Interviewer: A tryptophan on a helix near the C terminus marks this site on a PemK/MazF family toxin, from a type II toxin-antitoxin system of Enterobacterales.

The target is: MAINFNPLPAAGDIVWCHFPQHEELGQPGPKPRPGLILNAFPALQAVLIAYGTSQKTGPGQVYPGEFVIDEQLDTAGLCRPIKFDLNKIEKLPFTADWFQIAPGFEKKRPLPKMGVLPPAFVSVMRSAWQNRT

The starting nanobody is: EVQLVESGGRLVRTGGSLRLSCAASGLTDDPYLMSWFRQAPGKEREVVADILDQGPLTWHADFVKGRFTISRDNAKNTVYLQMNSLKPEDTAVYYCARRGVRRGSPVKHWGQGTQVTVSS

Here is the predicted structure of the unmutated complex.
Amino acid sequence: MAINFNPLPAAGDIVWCHFPQHEELGQPGPKPRPGLILNAFPALQAVLIAYGTSQKTGPGQVYPGEFVIDEQLDTAGLCRPIKFDLNKIEKLPFTADWFQIAPGFEKKRPLPKMGVLPPAFVSVMRSAWQNRT
Amino acid sequence: EVQLVESGGRLVRTGGSLRLSCAASGLTDDPYLMSWFRQAPGKEREVVADILDQGPLTWHADFVKGRFTISRDNAKNTVYLQMNSLKPEDTAVYYCARRGVRRGSPVKHWGQGTQVTVSS
């Protein structure tokens, strides 16, 4: 039985996730990375989450369906710019198999949540969603 | 079992406005997109707009951008298509549909359709 994390995150939360590799969607990814929560499903103990990466975040490296958080990093719980790819979304159980306690947070609040999508990036995310391929 | 019931289609003049409704029942907890498709006489069905379960993330086809807006009332399990600046080319049967969250996923459930006719 996988250990559940509670409470479930909300849409817009940024969490530390073993996002699966494309080749093995049924298996947690080998390393954790930031994920952007799009929705939560309490009856399923699950979330809908978008892939995040620190790679290729510069000008000319952001494609349709992608956006970068490069400001207000402390609000987002990030130590560097992160690109979220809204073309890569998965429904994952919100358990210790798929998620990890966020780095640098107090041990007495052992949750995967790192931070939130800063309000300034809500319109940016919505534009990226519109441009998905 | 999922059931989708469209309403609101009617005759309107060019430049007019119309709001379609899709009442959904029997929905599961799986994540999904609710979509509006349309089928003009002699043409294939084409996707018009999508909304992710419980919004607010939406997608609109280029040919309706700025004129049509998909929205949702989660309390009523109802999806809307607000259609403004209607053109004769918008004449079609409009279908509500439920499909997987990836864009381009096959439709799992169709509604019966509602006729929209735009006259000059």

How are its mutations judged?

Designer: All structures and changes in binding come from computation, with nothing measured at the bench. Numbering runs sequentially along each chain, without an antibody scheme.

Interviewer: In the binder's CDR2, Asp53 makes a backbone hydrogen bond to target Asn39. What does Asp53Val do?

Designer: It is predicted to be harmless, with no gain. Valine only grazes Asn39, so that bond seems dispensable here.

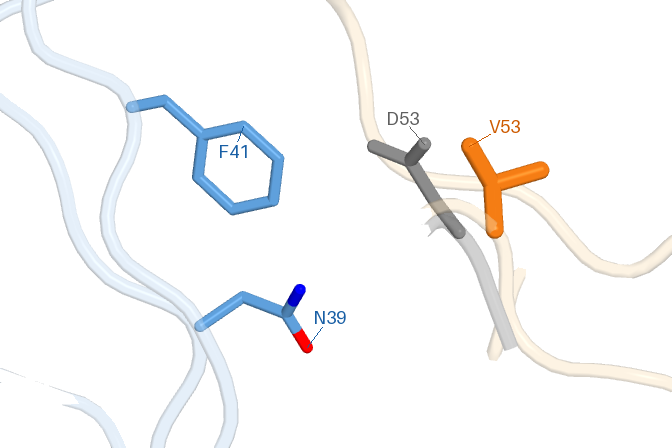
Asp53Val beside target Asn39 and Phe41, with the old side chain gray, the new one orange and target residues blue. Throughout, dashed lines are the polar contacts of just the one model drawn; only those that persist from model to model count as bonds in the text.

Interviewer: And Pro56Glu, where the CDR2 proline brushes target Arg126?

Designer: Predicted binding is about the same. Glutamate forms a salt bridge with Arg126, and binder Leu57 reaches target Met125. The cost of taking the charges out of water may cancel the benefit.

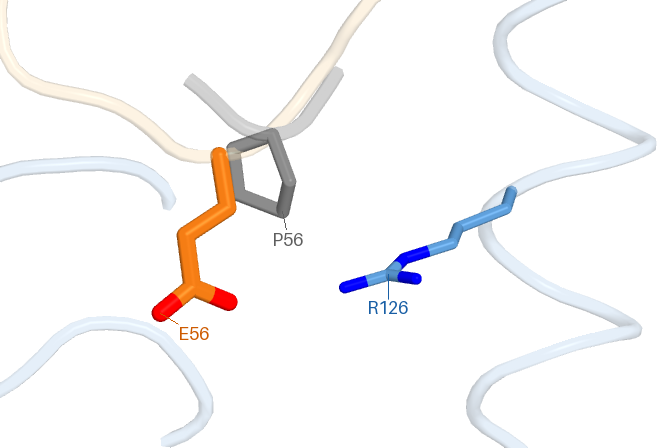
Pro56Glu with target Arg126.

Interviewer: Leu52 in CDR2 rests against target Leu48 and Trp129. What about Leu52Gly?

Designer: That design is predicted to bind worse, and has no reliable placement. Removing the side chain probably leaves a hydrophobic gap.

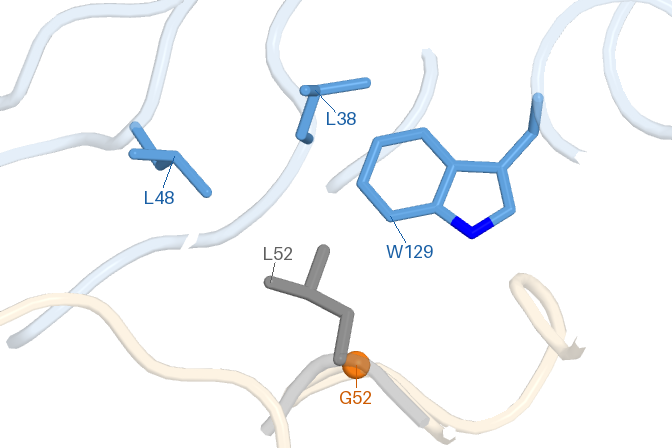
Leu52Gly with target Leu38, Leu48 and Trp129.

Interviewer: Pro31Ala changes a CDR1 residue lying against target Leu48 and Lys91. How does it fare?

Designer: It is predicted to be helpful, and becomes the current lead. Alanine touches target Phe41 and Leu48. Binder Asp29 trades target Leu44 for Phe41 and Ala43, while binder Leu57 gains target Met125. Losing the rigid ring may let the loop settle differently.

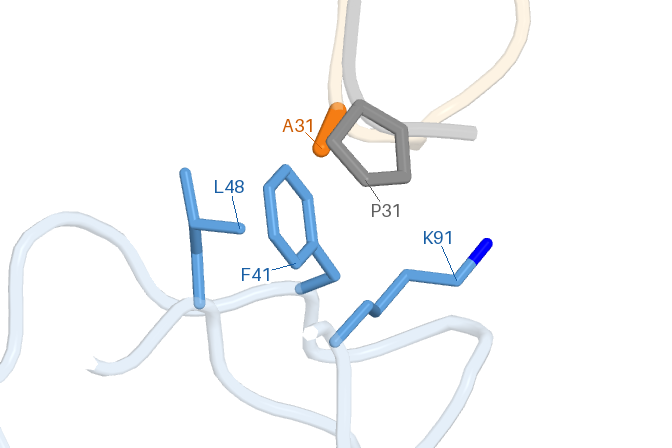
Pro31Ala with target Phe41, Leu48 and Lys91.

Interviewer: On that lead come Asp30Leu, Leu33Phe and Pro56Thr. Asp30 touches target Leu44 and pairs with Lys91, Leu33 skims target Trp129 and Arg132, and Pro56 now leans on target Arg126.

Designer: Together they are predicted to be very harmful, leaving no dependable binding geometry. The lost salt bridge is a plausible cause, though the mutations cannot be separated.

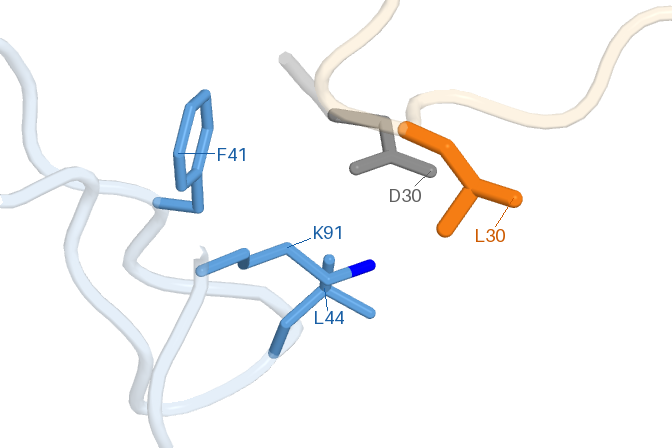
Asp30Leu with target Phe41, Leu44 and Lys91.

Interviewer: What of Leu57Tyr? This CDR2 leucine lies along the target helix at Met125, Arg126 and Trp129.

Designer: The design is predicted to bind far worse, and its position is uncertain. Tyrosine may be too bulky against the helix.

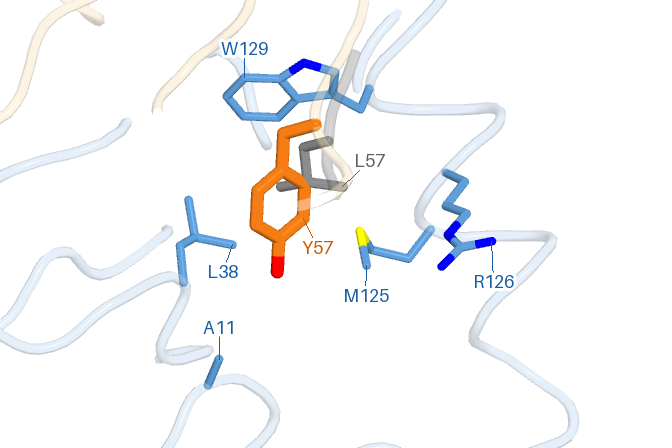
Leu57Tyr with target Ala11, Leu38, Met125, Arg126 and Trp129.

Interviewer: Gln54 in CDR2 hydrogen bonds to target Asn39 in the current lead. Does Gln54Asn matter?

Designer: It is predicted to be neutral, so the lead keeps glutamine. The shorter amide finds no lasting contact, suggesting that this bond adds little here.

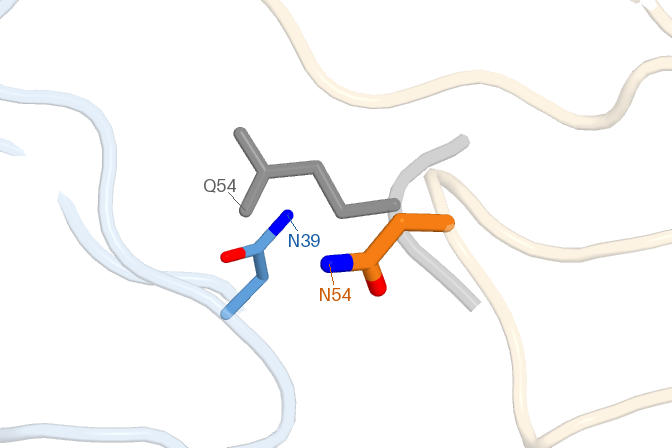
Gln54Asn with target Asn39.

Interviewer: Take Leu33Ala, Pro56Gly and Gly104Asn. Leu33 lightly touches target Trp129 and Arg132, Pro56 meets target Arg126, and Gly104 in CDR3 has no regular partner.

Designer: This combination is predicted to bind worse. None of the new residues holds a contact, binder Asp29 loses target Phe41 and Ala43, and binder Ala31 loses target Leu48. Smaller side chains at 33 and 56 may support the loops less well.

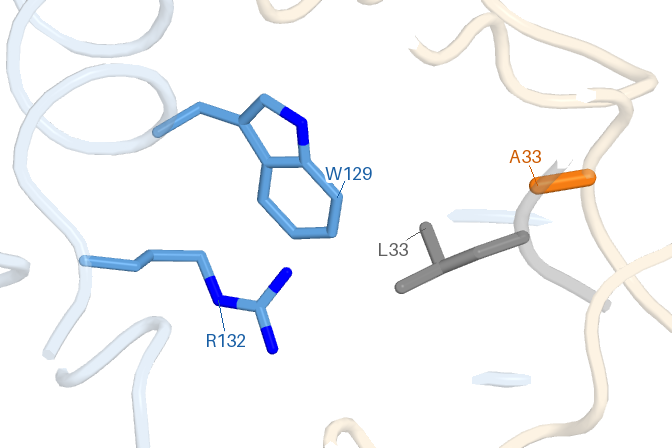
Leu33Ala with target Trp129 and Arg132.

Interviewer: How about Ala31Asp, Gln54Gly and Val101Ile? Ala31 contacts target Phe41 and Leu48, Gln54 bonds to target Asn39, and Val101 in CDR3 sits against target Leu48 and Ile89.

Designer: Predicted binding is far worse, with no trustworthy arrangement. A charge facing hydrophobic residues is one suspect, but either other mutation could contribute.

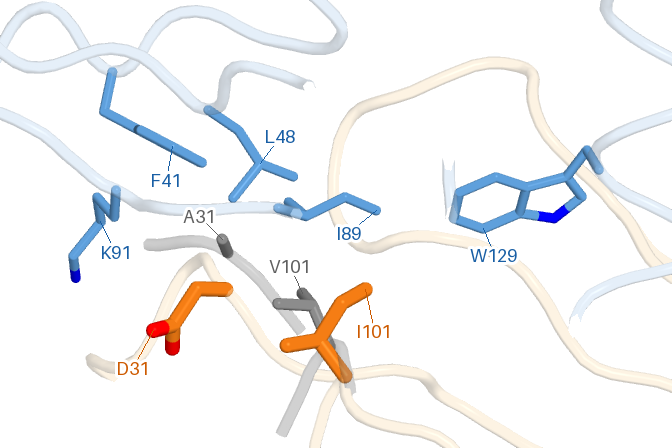
Ala31Asp and Val101Ile with target Phe41, Leu48, Ile89, Lys91 and Trp129.

Interviewer: Leu52Tyr changes the leucine beside target Leu48 and Trp129. What happens?

Designer: It is predicted to be very harmful, and the complex is poorly defined. Since glycine also hurts, this spot probably suits a medium-sized hydrophobic side chain.

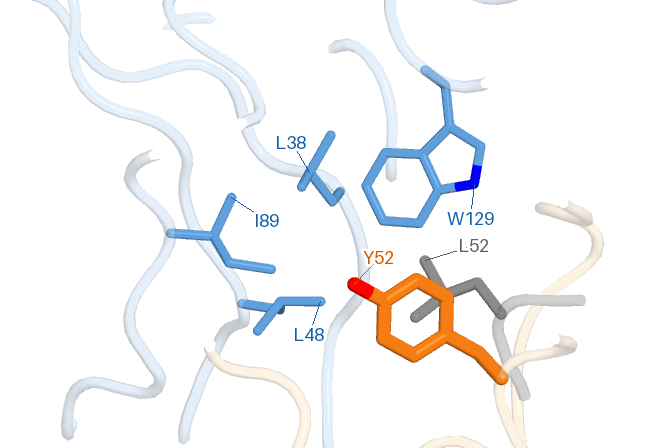
Leu52Tyr with target Leu38, Leu48, Ile89 and Trp129.

Interviewer: Consider Ala31Pro, Arg102Leu and Gly104Asn. Ala31 meets target Phe41 and Leu48, Arg102 in CDR3 forms a salt bridge with target Glu90, and Gly104 has no stable contact.

Designer: The design is predicted to bind much worse, without a clear placement. Proline is tolerated in the starting nanobody, so suspicion falls on the missing salt bridge, although Gly104Asn could share the blame.

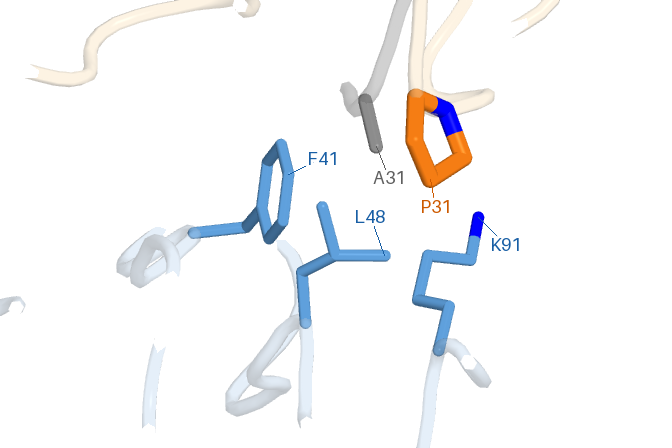
Ala31Pro with target Phe41, Leu48 and Lys91.

Interviewer: And Leu52Ile, Pro56Asp and Arg103Thr? On the target, the leucine touches Leu48 and Trp129, the proline Arg126, and the CDR3 arginine Thr133.

Designer: They are predicted to be harmful together. Isoleucine keeps both partners, aspartate makes a salt bridge and a backbone hydrogen bond with Arg126, and threonine hydrogen bonds to target Arg132 and the Thr133 backbone. Binder Asp53 gains a backbone bond to target Asn39, while binder Ala31 loses target Leu48. These mostly favorable contacts do not explain the decline.

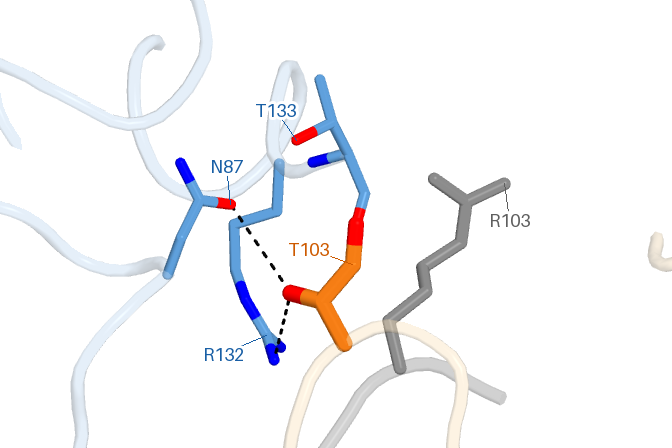
Arg103Thr with target Asn87, Arg132 and Thr133.

Interviewer: What does Ala31Lys do, where alanine faces target Phe41 and Leu48?

Designer: It is predicted to bind far worse, with no convincing fit. A long, positive side chain probably suits neither that hydrophobic surface nor nearby target Lys91.

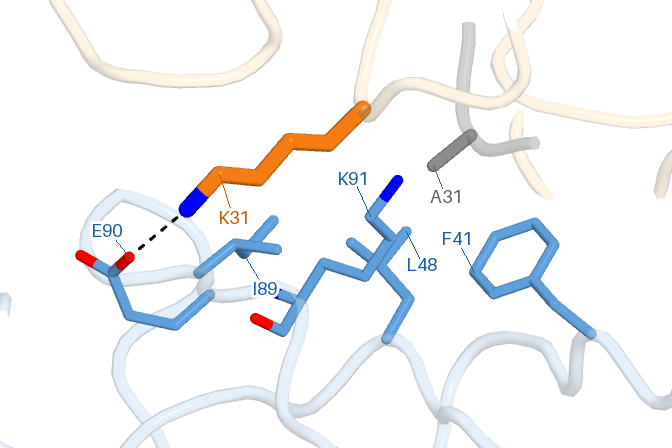
Ala31Lys with target Phe41, Leu48, Ile89, Glu90 and Lys91.

Interviewer: Another design has Leu33Thr, Pro56Ala and Ser105Gly. Leu33 grazes target Trp129 and Arg132, Pro56 rests on target Arg126, and Ser105 in CDR3 has no consistent partner.

Designer: The set is predicted to be very harmful, and the binding orientation is unresolved. Those modest contacts hardly explain it, though the loops might change shape.

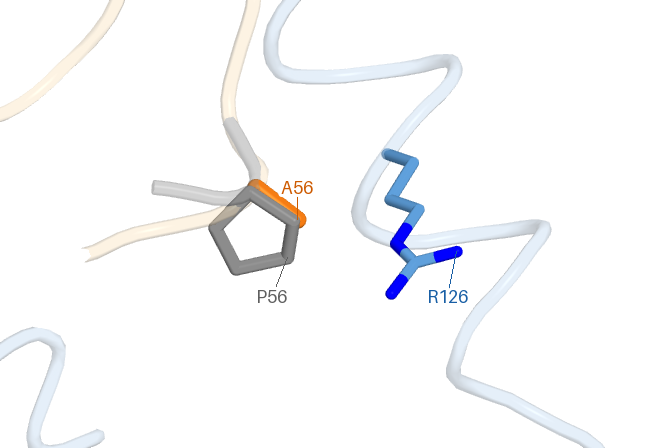
Pro56Ala near target Arg126, with the variant laid onto the earlier design's pose.

Interviewer: What about Ala31Pro, Gln54Asn and Pro56Phe? On the target, the alanine touches Phe41 and Leu48, the glutamine Asn39, and the proline Arg126.

Designer: This design is predicted to bind far better and becomes the current lead. Phe56 nestles against target Ala11, Leu38 and Met125. Asn54 lies against target Asn39, hydrogen bonding to it and to the Leu38 backbone. Pro31 covers target Phe41, Leu48 and Lys91.

Elsewhere, binder Asp29 returns to target Leu44, binder Leu52 moves from target Leu48 to Leu38, and binder Arg102 bonds to the backbone of target Ile89. The aromatic ring plausibly fills a hydrophobic patch and steadies Asn54, but no design tests Pro56Phe alone.

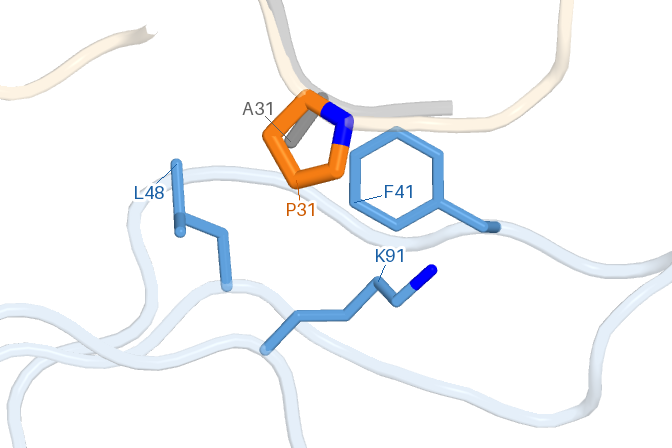
Ala31Pro with target Phe41, Leu48 and Lys91.

Interviewer: From there, what do Pro31Ala, Asp53Glu and Asn54Gly do? Pro31 touches target Phe41, Leu48 and Lys91. Asp53 and Asn54 both bond to target Asn39, and Asn54 also to target Leu38.

Designer: The result is predicted to bind worse. Of proline's partners, alanine keeps only Leu48. Glutamate bonds to Asn39 and touches Phe41, while glycine scarcely reaches Asn39. Binder Leu52 regains target Leu48, but binder Val101 and Arg102 lose target Ile89. Losing the asparagine's bonds may outweigh the gains.

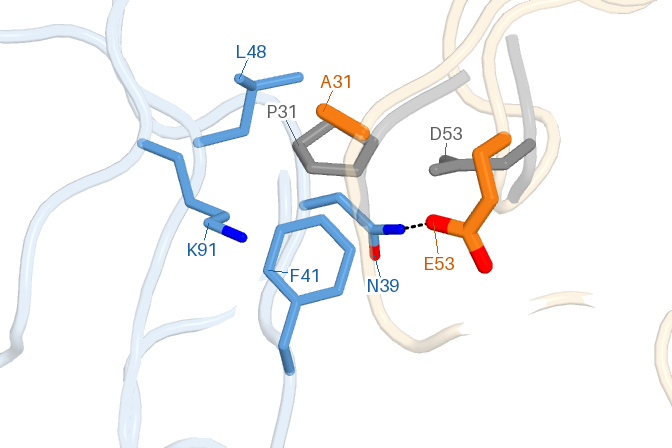
Pro31Ala and Asp53Glu with target Asn39, Phe41, Leu48 and Lys91.

Interviewer: Which design is best overall?

Designer: The one with Pro31 restored, which differs from the start only by Gln54Asn and Pro56Phe. It is predicted to bind far better than the start, with a confidently modelled interface.

Its sequence is: EVQLVESGGRLVRTGGSLRLSCAASGLTDDPYLMSWFRQAPGKEREVVADILDNGFLTWHADFVKGRFTISRDNAKNTVYLQMNSLKPEDTAVYYCARRGVRRGSPVKHWGQGTQVTVSS

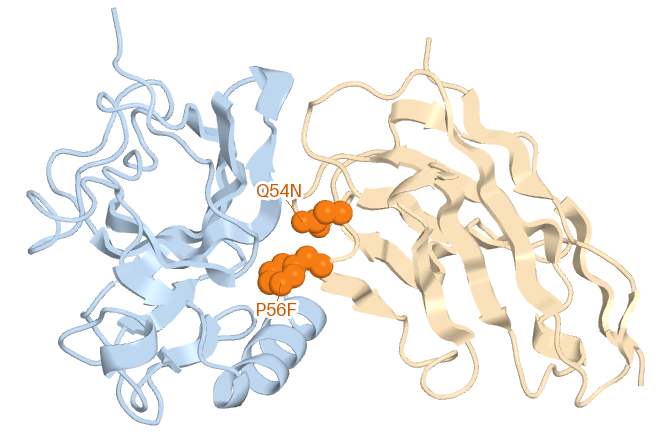
The whole final complex, with the target pale blue, the binder pale orange and side chains that differ from the start as orange spheres.

Interviewer: What does this target want from a binder?

Designer: The predictions favor a hydrophobic CDR2, with Phe56 against target Ala11, Leu38 and Met125, Leu52 beside target Leu38, and Leu57 along the helix bearing target Trp129. Alongside Phe56, they favor a short amide at 54 bonding to target Leu38 and Asn39. Position 31 suits compact, nonpolar proline or alanine, depending on the other residues.

Around that core, the best model keeps salt bridges from binder Asp30 to target Lys91 and from binder Arg102 to target Glu90. Binder Val101 covers target Leu48 and Ile89, and binder Trp59 and His60 hold target Gln130, though none of these is tested alone.

The predictions argue against glycine or tyrosine at 52, tyrosine at 57, and lysine, perhaps any charge, at 31. An added salt bridge to target Arg126 brings no predicted gain.